# Fitting a nanobody to adenylosuccinate lyase

The target, adenylosuccinate lyase, presents a mostly helical surface where aromatic and aliphatic side chains lie among acidic ones. A binder must cover the greasy parts without stripping water from charges it cannot partner. Here a 119-residue nanobody faces that problem. All structures and outcomes below are computed predictions for the interface, not measurements.

Target sequence (possibly a single domain): MTKEELHIALNSGRLSKVKIDLLVAKLKTRPDVIQPLLTAIFEQDKNNEFNASWVFDHLMREKLHFLIPHVSYFIRGTSTLTSESCMRPMAHTCQLLTEAYFKEAQPAFTDRVKVKELEPLVSICFDWLIGTHKAATKVFAMTSLYYLGKGFPWIHPELKQYLENTFSEGTPGYKNRAGKLLELLKKKTNF

Starting nanobody: QVQLVESGGGLVQAGGSLRLSCGASGTISSFFRVGWYRQASGKQRELVASIYRYGNTLYADSVKGRFTISRDNAKNTVYLQMNSLKPEDTAVYYCKALEGDPGNYYYYWGQGTQVTVSS

Predicted structure:
Amino acid sequence: MTKEELHIALNSGRLSKVKIDLLVAKLKTRPDVIQPLLTAIFEQDKNNEFNASWVFDHLMREKLHFLIPHVSYFIRGTSTLTSESCMRPMAHTCQLLTEAYFKEAQPAFTDRVKVKELEPLVSICFDWLIGTHKAATKVFAMTSLYYLGKGFPWIHPELKQYLENTFSEGTPGYKNRAGKLLELLKKKTNF
Amino acid sequence: QVQLVESGGGLVQAGGSLRLSCGASGTISSFFRVGWYRQASGKQRELVASIYRYGNTLYADSVKGRFTISRDNAKNTVYLQMNSLKPEDTAVYYCKALEGDPGNYYYYWGQGTQVTVSS
């Protein structure tokens, strides 16, 4: 599949799950498509941004290492998003990236990406967690912040305080993730 | 370095109101979070209310519906409006600011202002 064929497919109206899965299958050997996918998402073109973000999310679930040369571009563009449908898949990739980097400490990531390059994700993830966003976006954001807190320790006290104060009003999905993170954060209480 | 100065404390009867002010030497709207904390004699310091850069607010359960945190960027000040005051609200109230965007973080504390609620 050429880049022109990919562009045409992304602009063909909202794609079905079957068509998304077929596209992702063709792109699993194509790290060169990460740049055009991100560009389509960050230009926020209503004709293709939804399809581009859905393809990107599914591709990142299997081929996260394709993101490594593009981490700074991903972070910078993600900070510009206004579409909720694009924010959710980008937040999921933030969780995958911070898990690969801080939870698993995968050498492919830690050798190629400096911890300082991940720092702007902190503000982005707090924006998603605190702002008016869907529960799934908030769940990905709070999980990302937990792992970012292994590199930026000030995050853990702030995250703990926020989750404690918002727990009772959370949706079931919010409470499930927040509860698990609060258990982990209790083991690191410092005053 | 940023300095925070609280004002507006004092003695008030139960059921009364006070408005605390936290003035900053830096730009208050640039802080990630500004919060009010209180410490009653012999107790741990506890969060009362927070306001984030984005305008979102949080309140401790004990003050919800009675206290309101707000920010006035033109006056470079964060306020805590305290209504329906109870004797258990008696404490030293501290302003705390977090300057942490992007990735730098400094916590600044004010010196505190006493609030005494008589029965």
């Amino acid at each position: 599949m050429t880049k022109e064929e990919l562009h045409i497919a992304l602009n063909s109206g909202r794609l079905s799950k079957v068509k998304i899965d077929l596209l992702v299958a063709k792109l699993k050997t194509r790290p060169d498509v990460i740049q055009p996918l991100l560009t389509a998402i960050f230009e926020q073109d209503k004709n293709n941004e939804f399809n581009a973000s859905w393809v990107f999310d599914h591709l990142m679930r299997e081929k996260l290492h394709f993101l490594i040369p593009h981490v700074s571009y991903f972070i910078r563009g993600t900070s510009t998003l206004t579409s909720e449908s694009c924010m959710r898949p980008m937040a999921h990739t933030c969780q995958l990236l911070t898990e690969a980097y801080f939870k698993e400490a995968q050498p492919a990531f830690t050798d190629r990406v400096k911890v300082k390059e991940l720092e702007p994700l902190v503000s982005i993830c707090f924006d998603w967690l605190i702002g008016t966003h869907k529960a799934a976006t908030k769940v990905f954001a709070m999980t990302s912040l937990y792992y970012l807190g292994k590199g930026f320790p000030w995050i853990h006290p702030e995250l703990k305080q926020y989750l404690e104060n918002t727990f009772s009003e959370g949706t079931p999905g919010y409470k499930n993730r927040a509860g698990k993170l609060l258990e982990l954060l209790k083991k690191k209480t410092n005053f | 370095q940023v300095q925070l100065v609280e004002s507006g404390g004092g003695l008030v009867q139960a059921g009364g109101s006070l408005r605390l002010s936290c003035g900053a030497s830096g730009t208050i709207s640039s802080f990630f979070r500004v919060g009010w904390y209180r410490q009653a004699s012999g107790k741990q310091r506890e969060l009362v209310a927070s306001i984030y850069r984005y305008g979102n607010t949080l309140y401790a359960d004990s003050v919800k519906g009675r206290f309101t945190i707000s920010r006035d960027n033109a006056k470079n000040t964060v306020y805590l409006q305290m209504n329906s005051l109870k004797p258990e609200d008696t404490a030293v109230y501290y302003c705390k600011a977090l300057e942490g965007d992007p990735g730098n973080y400094y916590y600044y504390w004010g010196q505190g202002t006493q609030v005494t609620v008589s029965s």

Residues are numbered sequentially along each chain, not by an antibody scheme. Every swap is in the binder, and each candidate is built on and compared with the current lead, initially the starting nanobody.

## Candidate 1

Do Y54H in CDR2 and Y107N in CDR3 make a better or a worse binder?

Result: Neither; predicted binding stays comparable, and the lead stands. His54 keeps Tyr54's hydrogen bond to target Asp127 but loses its packing there. Asn107 gives up Tyr107's hydrogen bond to target Glu158. That bond seems dispensable here, unless the histidine compensates.

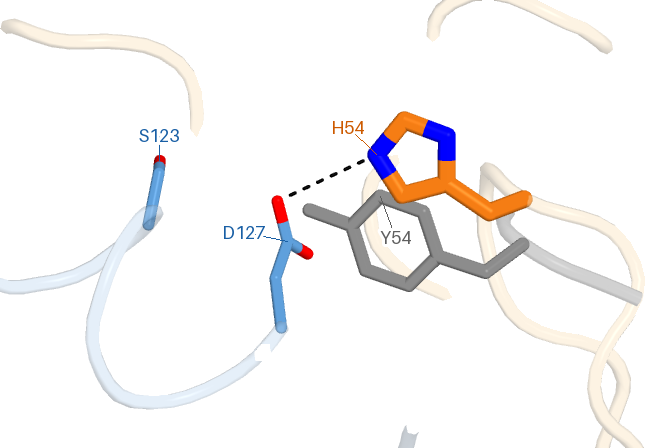
Y54H beside target Ser123 and Asp127, with the old side chain gray, the new one orange and the target's residues blue. Throughout, dashed lines are the polar contacts of just the one model drawn; the text follows the consensus of the predictions, so the two can differ.

## Candidate 2

Does R53H, in CDR2, hold the target more tightly?

Result: Seemingly not; its modelled grip loosens. Arg53 only grazes target Ser123, and with histidine the binder's placement becomes uncertain. So faint a contact does not explain the loss.

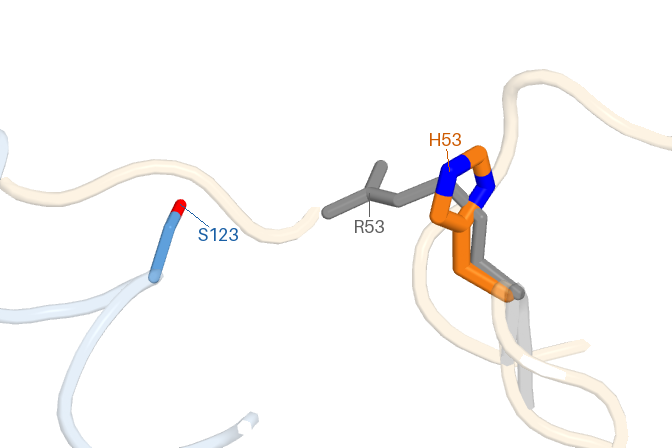
R53H near target Ser123, with the variant laid onto the earlier design's pose.

## Candidate 3

Up, down or flat: how do E99R and P102G, both in CDR3, affect binding?

Result: Up, by prediction, and this becomes the current lead. Position 99 makes no steady contact with either side chain. Pro102 brushes target Glu119, whereas Gly102 forms a backbone hydrogen bond to target Trp154. Binder Arg53 also gains a hydrogen bond to target Ser123. Glycine may free the loop to settle, and arginine may suit the acidic surface, but neither swap is tested alone.

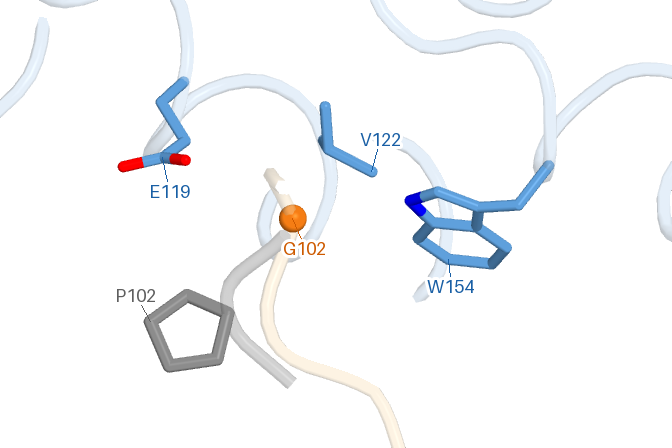
P102G near target Glu119, Val122 and Trp154, with the old binder laid onto the new pose.

## Candidate 4

Would F32L in CDR1 and G102N in CDR3 hurt the binder's grip?

Result: Yes, predicted binding is far weaker. In the lead, Phe32 packs against target Phe126 and Trp154, and Gly102's backbone bonds to that tryptophan. The variant has no reliable pose. Leucine may fill the space between the rings poorly, or asparagine may restrict the loop.

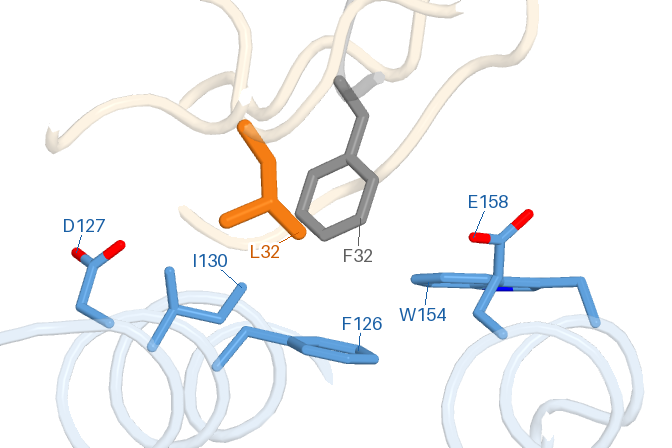
F32L amid target Phe126, Ile130 and Trp154.

## Candidate 5

Is the binder better or worse with G102K alone?

Result: Worse, in the model. Gly102's backbone bond to target Trp154 disappears, and Lys102 merely skims target Lys116. Since glycine also comes out ahead of the proline and asparagine variants, backbone freedom may be what this position needs.

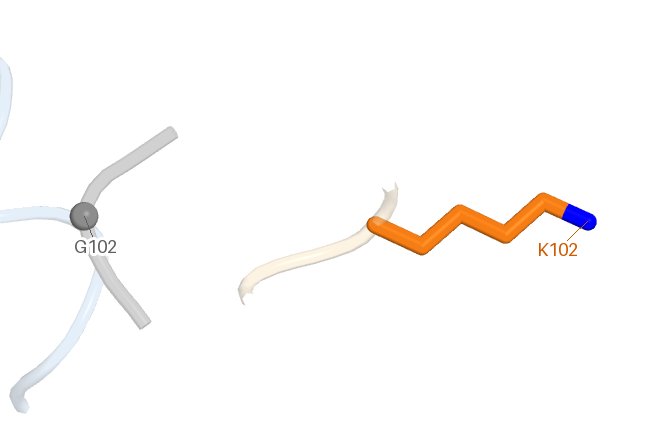
G102K, with the old binder laid onto the new pose and no target residue near enough to draw.

## Candidate 6

Do the CDR2 swaps Y52H and Y54F tighten the hold?

Result: Seemingly not; the computed grip loosens greatly. Tyr52 rests on target Ile130 and Tyr162, while Tyr54 packs on target Asp127 and Ile130 and hydrogen-bonds to the aspartate. After the swaps, the binder cannot be placed with confidence. Histidine offers less nonpolar surface and phenylalanine lacks the hydroxyl, so either could be responsible.

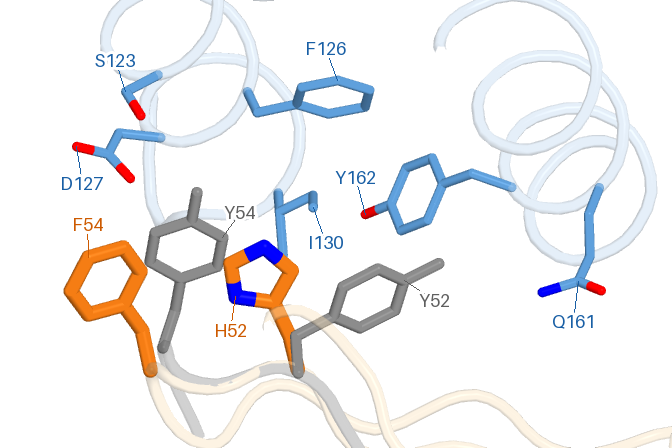
Y52H and Y54F near target Asp127, Ile130 and Tyr162, with the variant laid onto the earlier design's pose.

## Candidate 7

Does binding go up, go down or stay flat with N56Y in CDR2 and Y107A in CDR3?

Result: Down, as predicted. Asn56 packs on target Ile130 and hydrogen-bonds to its backbone, and Tyr107 bonds to target Glu158. The variant's pose is uncertain. Candidate 1 tolerates losing the Glu158 bond, which casts some suspicion on the bulky Tyr56, though alanine's small size could also matter.

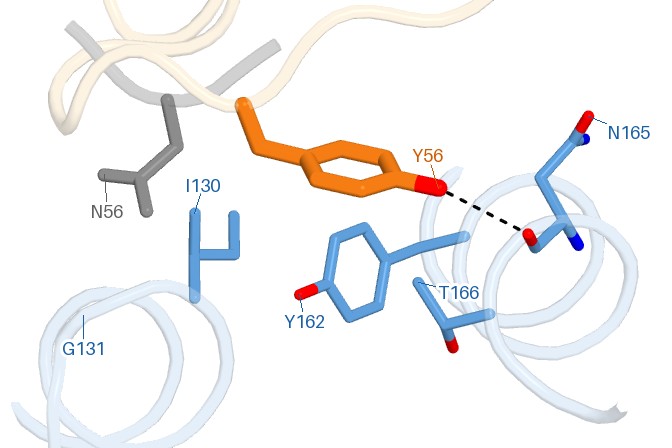
N56Y near target Ile130, Gly131 and Tyr162.

## Candidate 8

Would Y105F and Y107F, in CDR3, weaken the grip?

Result: Yes, it is expected to weaken sharply. Tyr105 lies against target Trp154 and Tyr107 bonds to target Glu158. Removing both hydroxyls leaves no dependable pose. Phenylalanine cannot make the glutamate bond, but the contacts alone do not explain so large a drop.

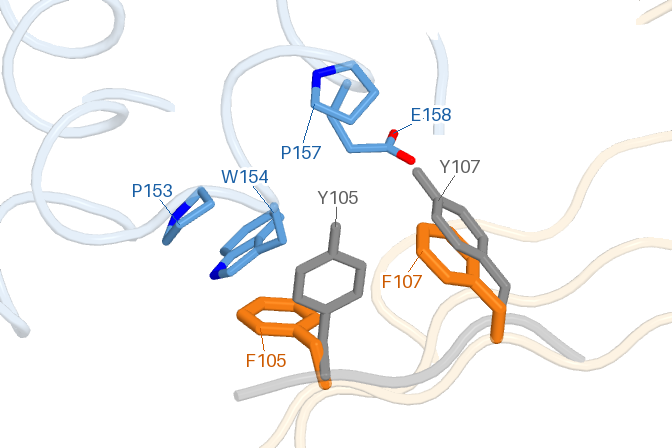
Y105F and Y107F near target Trp154 and Glu158, with the variant laid onto the earlier design's pose.

## Candidate 9

Do G100V and G103F, in CDR3, yield a better or a worse binder?

Result: A better predicted binder, which becomes the current lead. Gly100 has no steady contact, whereas Val100 packs on target Trp154. Position 103 trades a backbone hydrogen bond to target Glu119 for phenylalanine packing against target Val115, Lys116 and Phe152. The added nonpolar burial probably outweighs the lost bond, though the two swaps' shares are unknown.

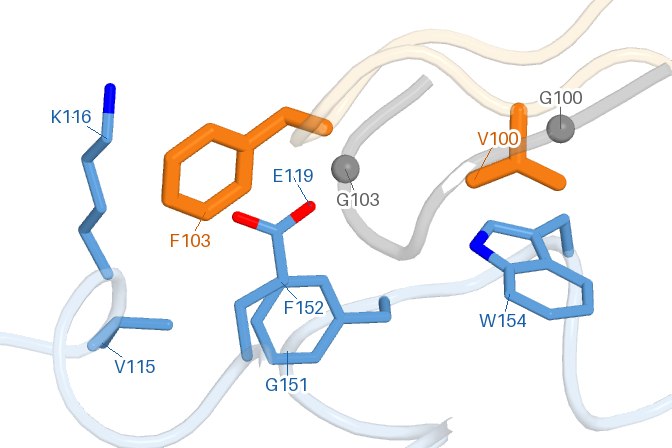
G100V and G103F near target Val115, Lys116, Phe152 and Trp154.

## Candidate 10

Does the variant with Y52F in CDR2 and V100W in CDR3 hold on more tightly?

Result: Seemingly not; its predicted hold is much looser. The lead sets Tyr52 on target Ile130 and Val100 on target Trp154, but the variant finds no convincing pose. Tryptophan may be too large for valine's niche, or Tyr52's hydroxyl may matter.

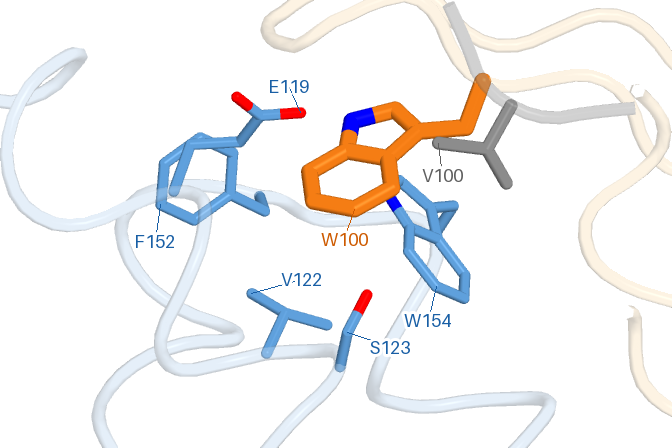
V100W near target Glu119, Phe152 and Trp154.

## Candidate 11

Up, down or flat: what does Y52F do when paired with Y105T in CDR3?

Result: Far down, by computation. Tyr52's packing on target Ile130 and Tyr105's on target Trp154 give way to an uncertain placement. Threonine cannot offer a broad ring face. Every candidate altering Tyr52 fares badly, but each carries a second swap.

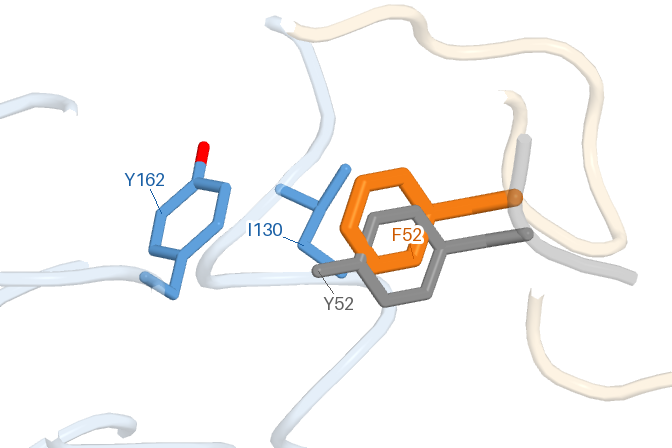
Y52F beside target Ile130 and Tyr162.

## Candidate 12

Would F32R, in CDR1, hurt the grip?

Result: Yes, modelled binding falls steeply. Phe32 bridges target Phe126 and Trp154, and with arginine no trustworthy pose emerges. This single swap shows that the position matters. Burying a charge there is probably costly, and together with the leucine variant it suggests a preference for an aromatic ring.

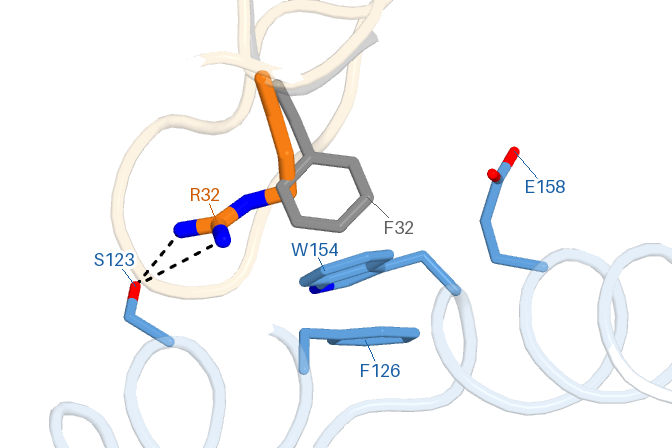
F32R near target Phe126, Trp154 and Glu158.

## Candidate 13

Is the binder better or worse with L58E in CDR2 and Y105W in CDR3?

Result: Far worse, the prediction says. Leu58 packs on target Tyr162 and Asn165, and Tyr105 on target Trp154. The variant's position on the target is unresolved. Glutamate brings charge to a packing site, while tryptophan may overfill the tyrosine's space.

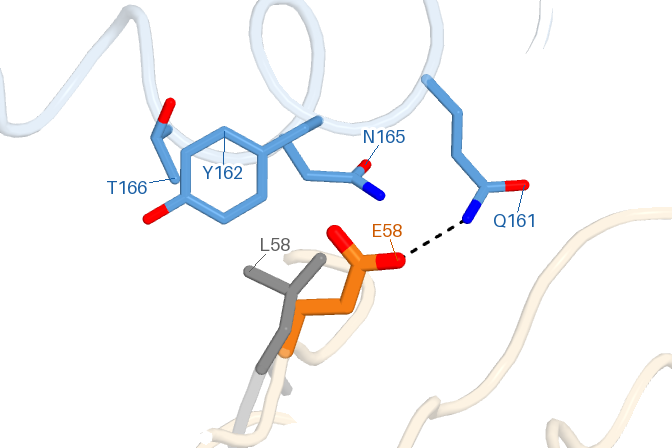
L58E near target Tyr162 and Asn165.

## Candidate 14

Do L58I in CDR2 and Y107I in CDR3 give a tighter hold?

Result: Seemingly not; the expected grip loosens. Ile58 keeps leucine's packing on target Tyr162 and Asn165, but Ile107 loses the bond to target Glu158. Binder Leu98 leaves target Trp154, and binder Phe103 shifts from target Lys116 to Gly151. Binder Phe32 gains packing on target Glu158 and binder Gly102 bonds to target Trp154 again, apparently without making up the difference.

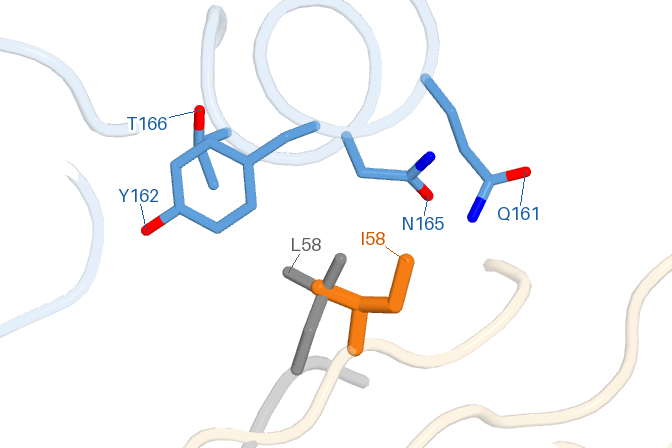
L58I near target Tyr162 and Asn165.

## Candidate 15

Does binding go up, go down or stay flat with L58S and Y107R?

Result: Steeply down, in the model. Ser58 hardly reaches target Asn165 and loses leucine's packing on target Tyr162. Arg107 could in principle pair with target Glu158, as tyrosine does by a hydrogen bond, yet it makes no steady contact. Binder Leu98 again leaves target Trp154. The larger drop than in candidate 14 fits a need for nonpolar bulk at 58, although position 107 differs too.

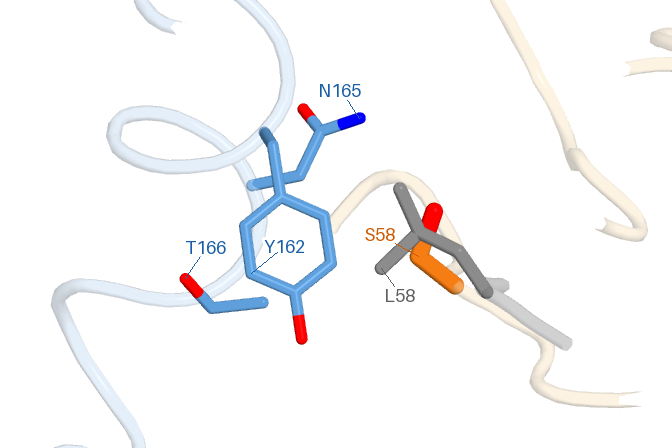
L58S near target Tyr162 and Asn165.

## Candidate 16

Would Y54K, in CDR2, hurt the grip?

Result: No, predicted binding improves greatly, and this becomes the current lead. By this stage Tyr54 packs on target Phe126, without its earlier bond to target Asp127. Lys54 packs against that aspartate and forms a salt bridge with it. Elsewhere, binder Lys64 gains packing on target Glu169, and binder Arg53 loses its bond to target Ser123. Charge pairing likely drives the gain: tyrosine and histidine can hydrogen-bond to a carboxylate and phenylalanine cannot, while lysine adds a full positive charge.

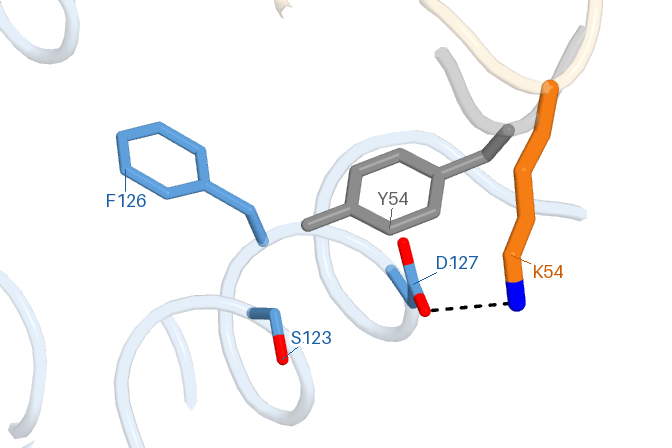
Y54K near target Ser123, Phe126 and Asp127.

## Candidate 17

Do S50Y in CDR2 and V100A in CDR3 make a better or a worse binder?

Result: A far worse predicted binder. Ser50 scarcely meets target Gln161, whereas Tyr50 packs on it and hydrogen-bonds to it. Ala100, like valine, touches target Trp154. Binder Arg53 gains a salt bridge to target Asp127, and binder Gly102 a backbone bond to target Trp154. However, binder Asp101 comes close to the like-charged target Glu119, binder Asp61 loses its bond to target Ser168, and binder Lys64 its packing on target Glu169. Repulsion and a shifted fit may outweigh the new contacts.

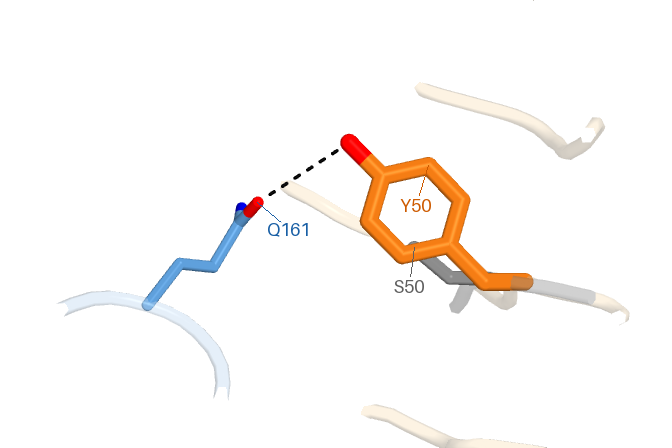
S50Y beside target Gln161.

## What this target wants

The best design is candidate 16, carrying Y54K, E99R, G100V, P102G and G103F. Its modelled interface is confident, and its predicted binding is far better than the start's.

Final sequence: QVQLVESGGGLVQAGGSLRLSCGASGTISSFFRVGWYRQASGKQRELVASIYRKGNTLYADSVKGRFTISRDNAKNTVYLQMNSLKPEDTAVYYCKALRVDGFNYYYYWGQGTQVTVSS

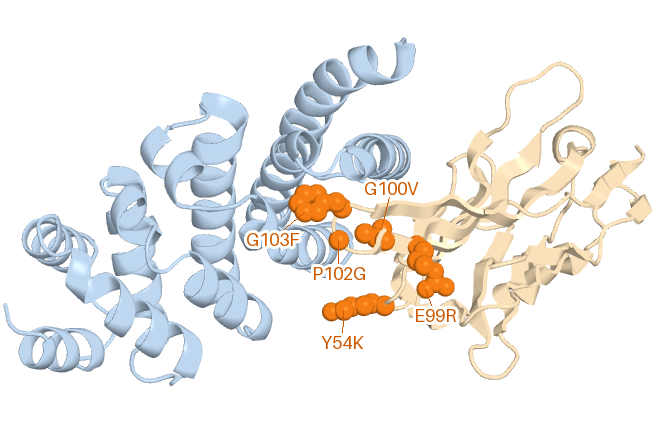
The whole final complex, with the target pale blue, the binder pale orange and side chains that differ from the start as orange spheres.

The predictions favor close packing around target Trp154, supplied by binder Phe32, Leu98, Val100 and Tyr105, with Phe103 extending the cover to target Val115, Lys116 and Phe152. They favor an aromatic ring at 32, a modest nonpolar side chain at 100 and a flexible glycine at 102. On the patch around target Ile130 and Tyr162, they favor keeping binder Tyr52, Asn56 and Leu58.

The target's acids call for complementary partners: binder Lys54 for Asp127, Arg33 and Tyr107 for Glu158, and Lys64 for Glu169. Framework residues Tyr37 and Leu47 meet target Gln161, and Asp61 bonds to target Ser168, though none is varied.

The predictions discourage charge at binder positions 32 and 58, replacing Tyr52 or Tyr105, oversized rings at 50, 56 or 100, and bringing an acid near target Glu119. Of these warnings, only the one for position 32 rests on a single swap; the rest are inferred from pairs.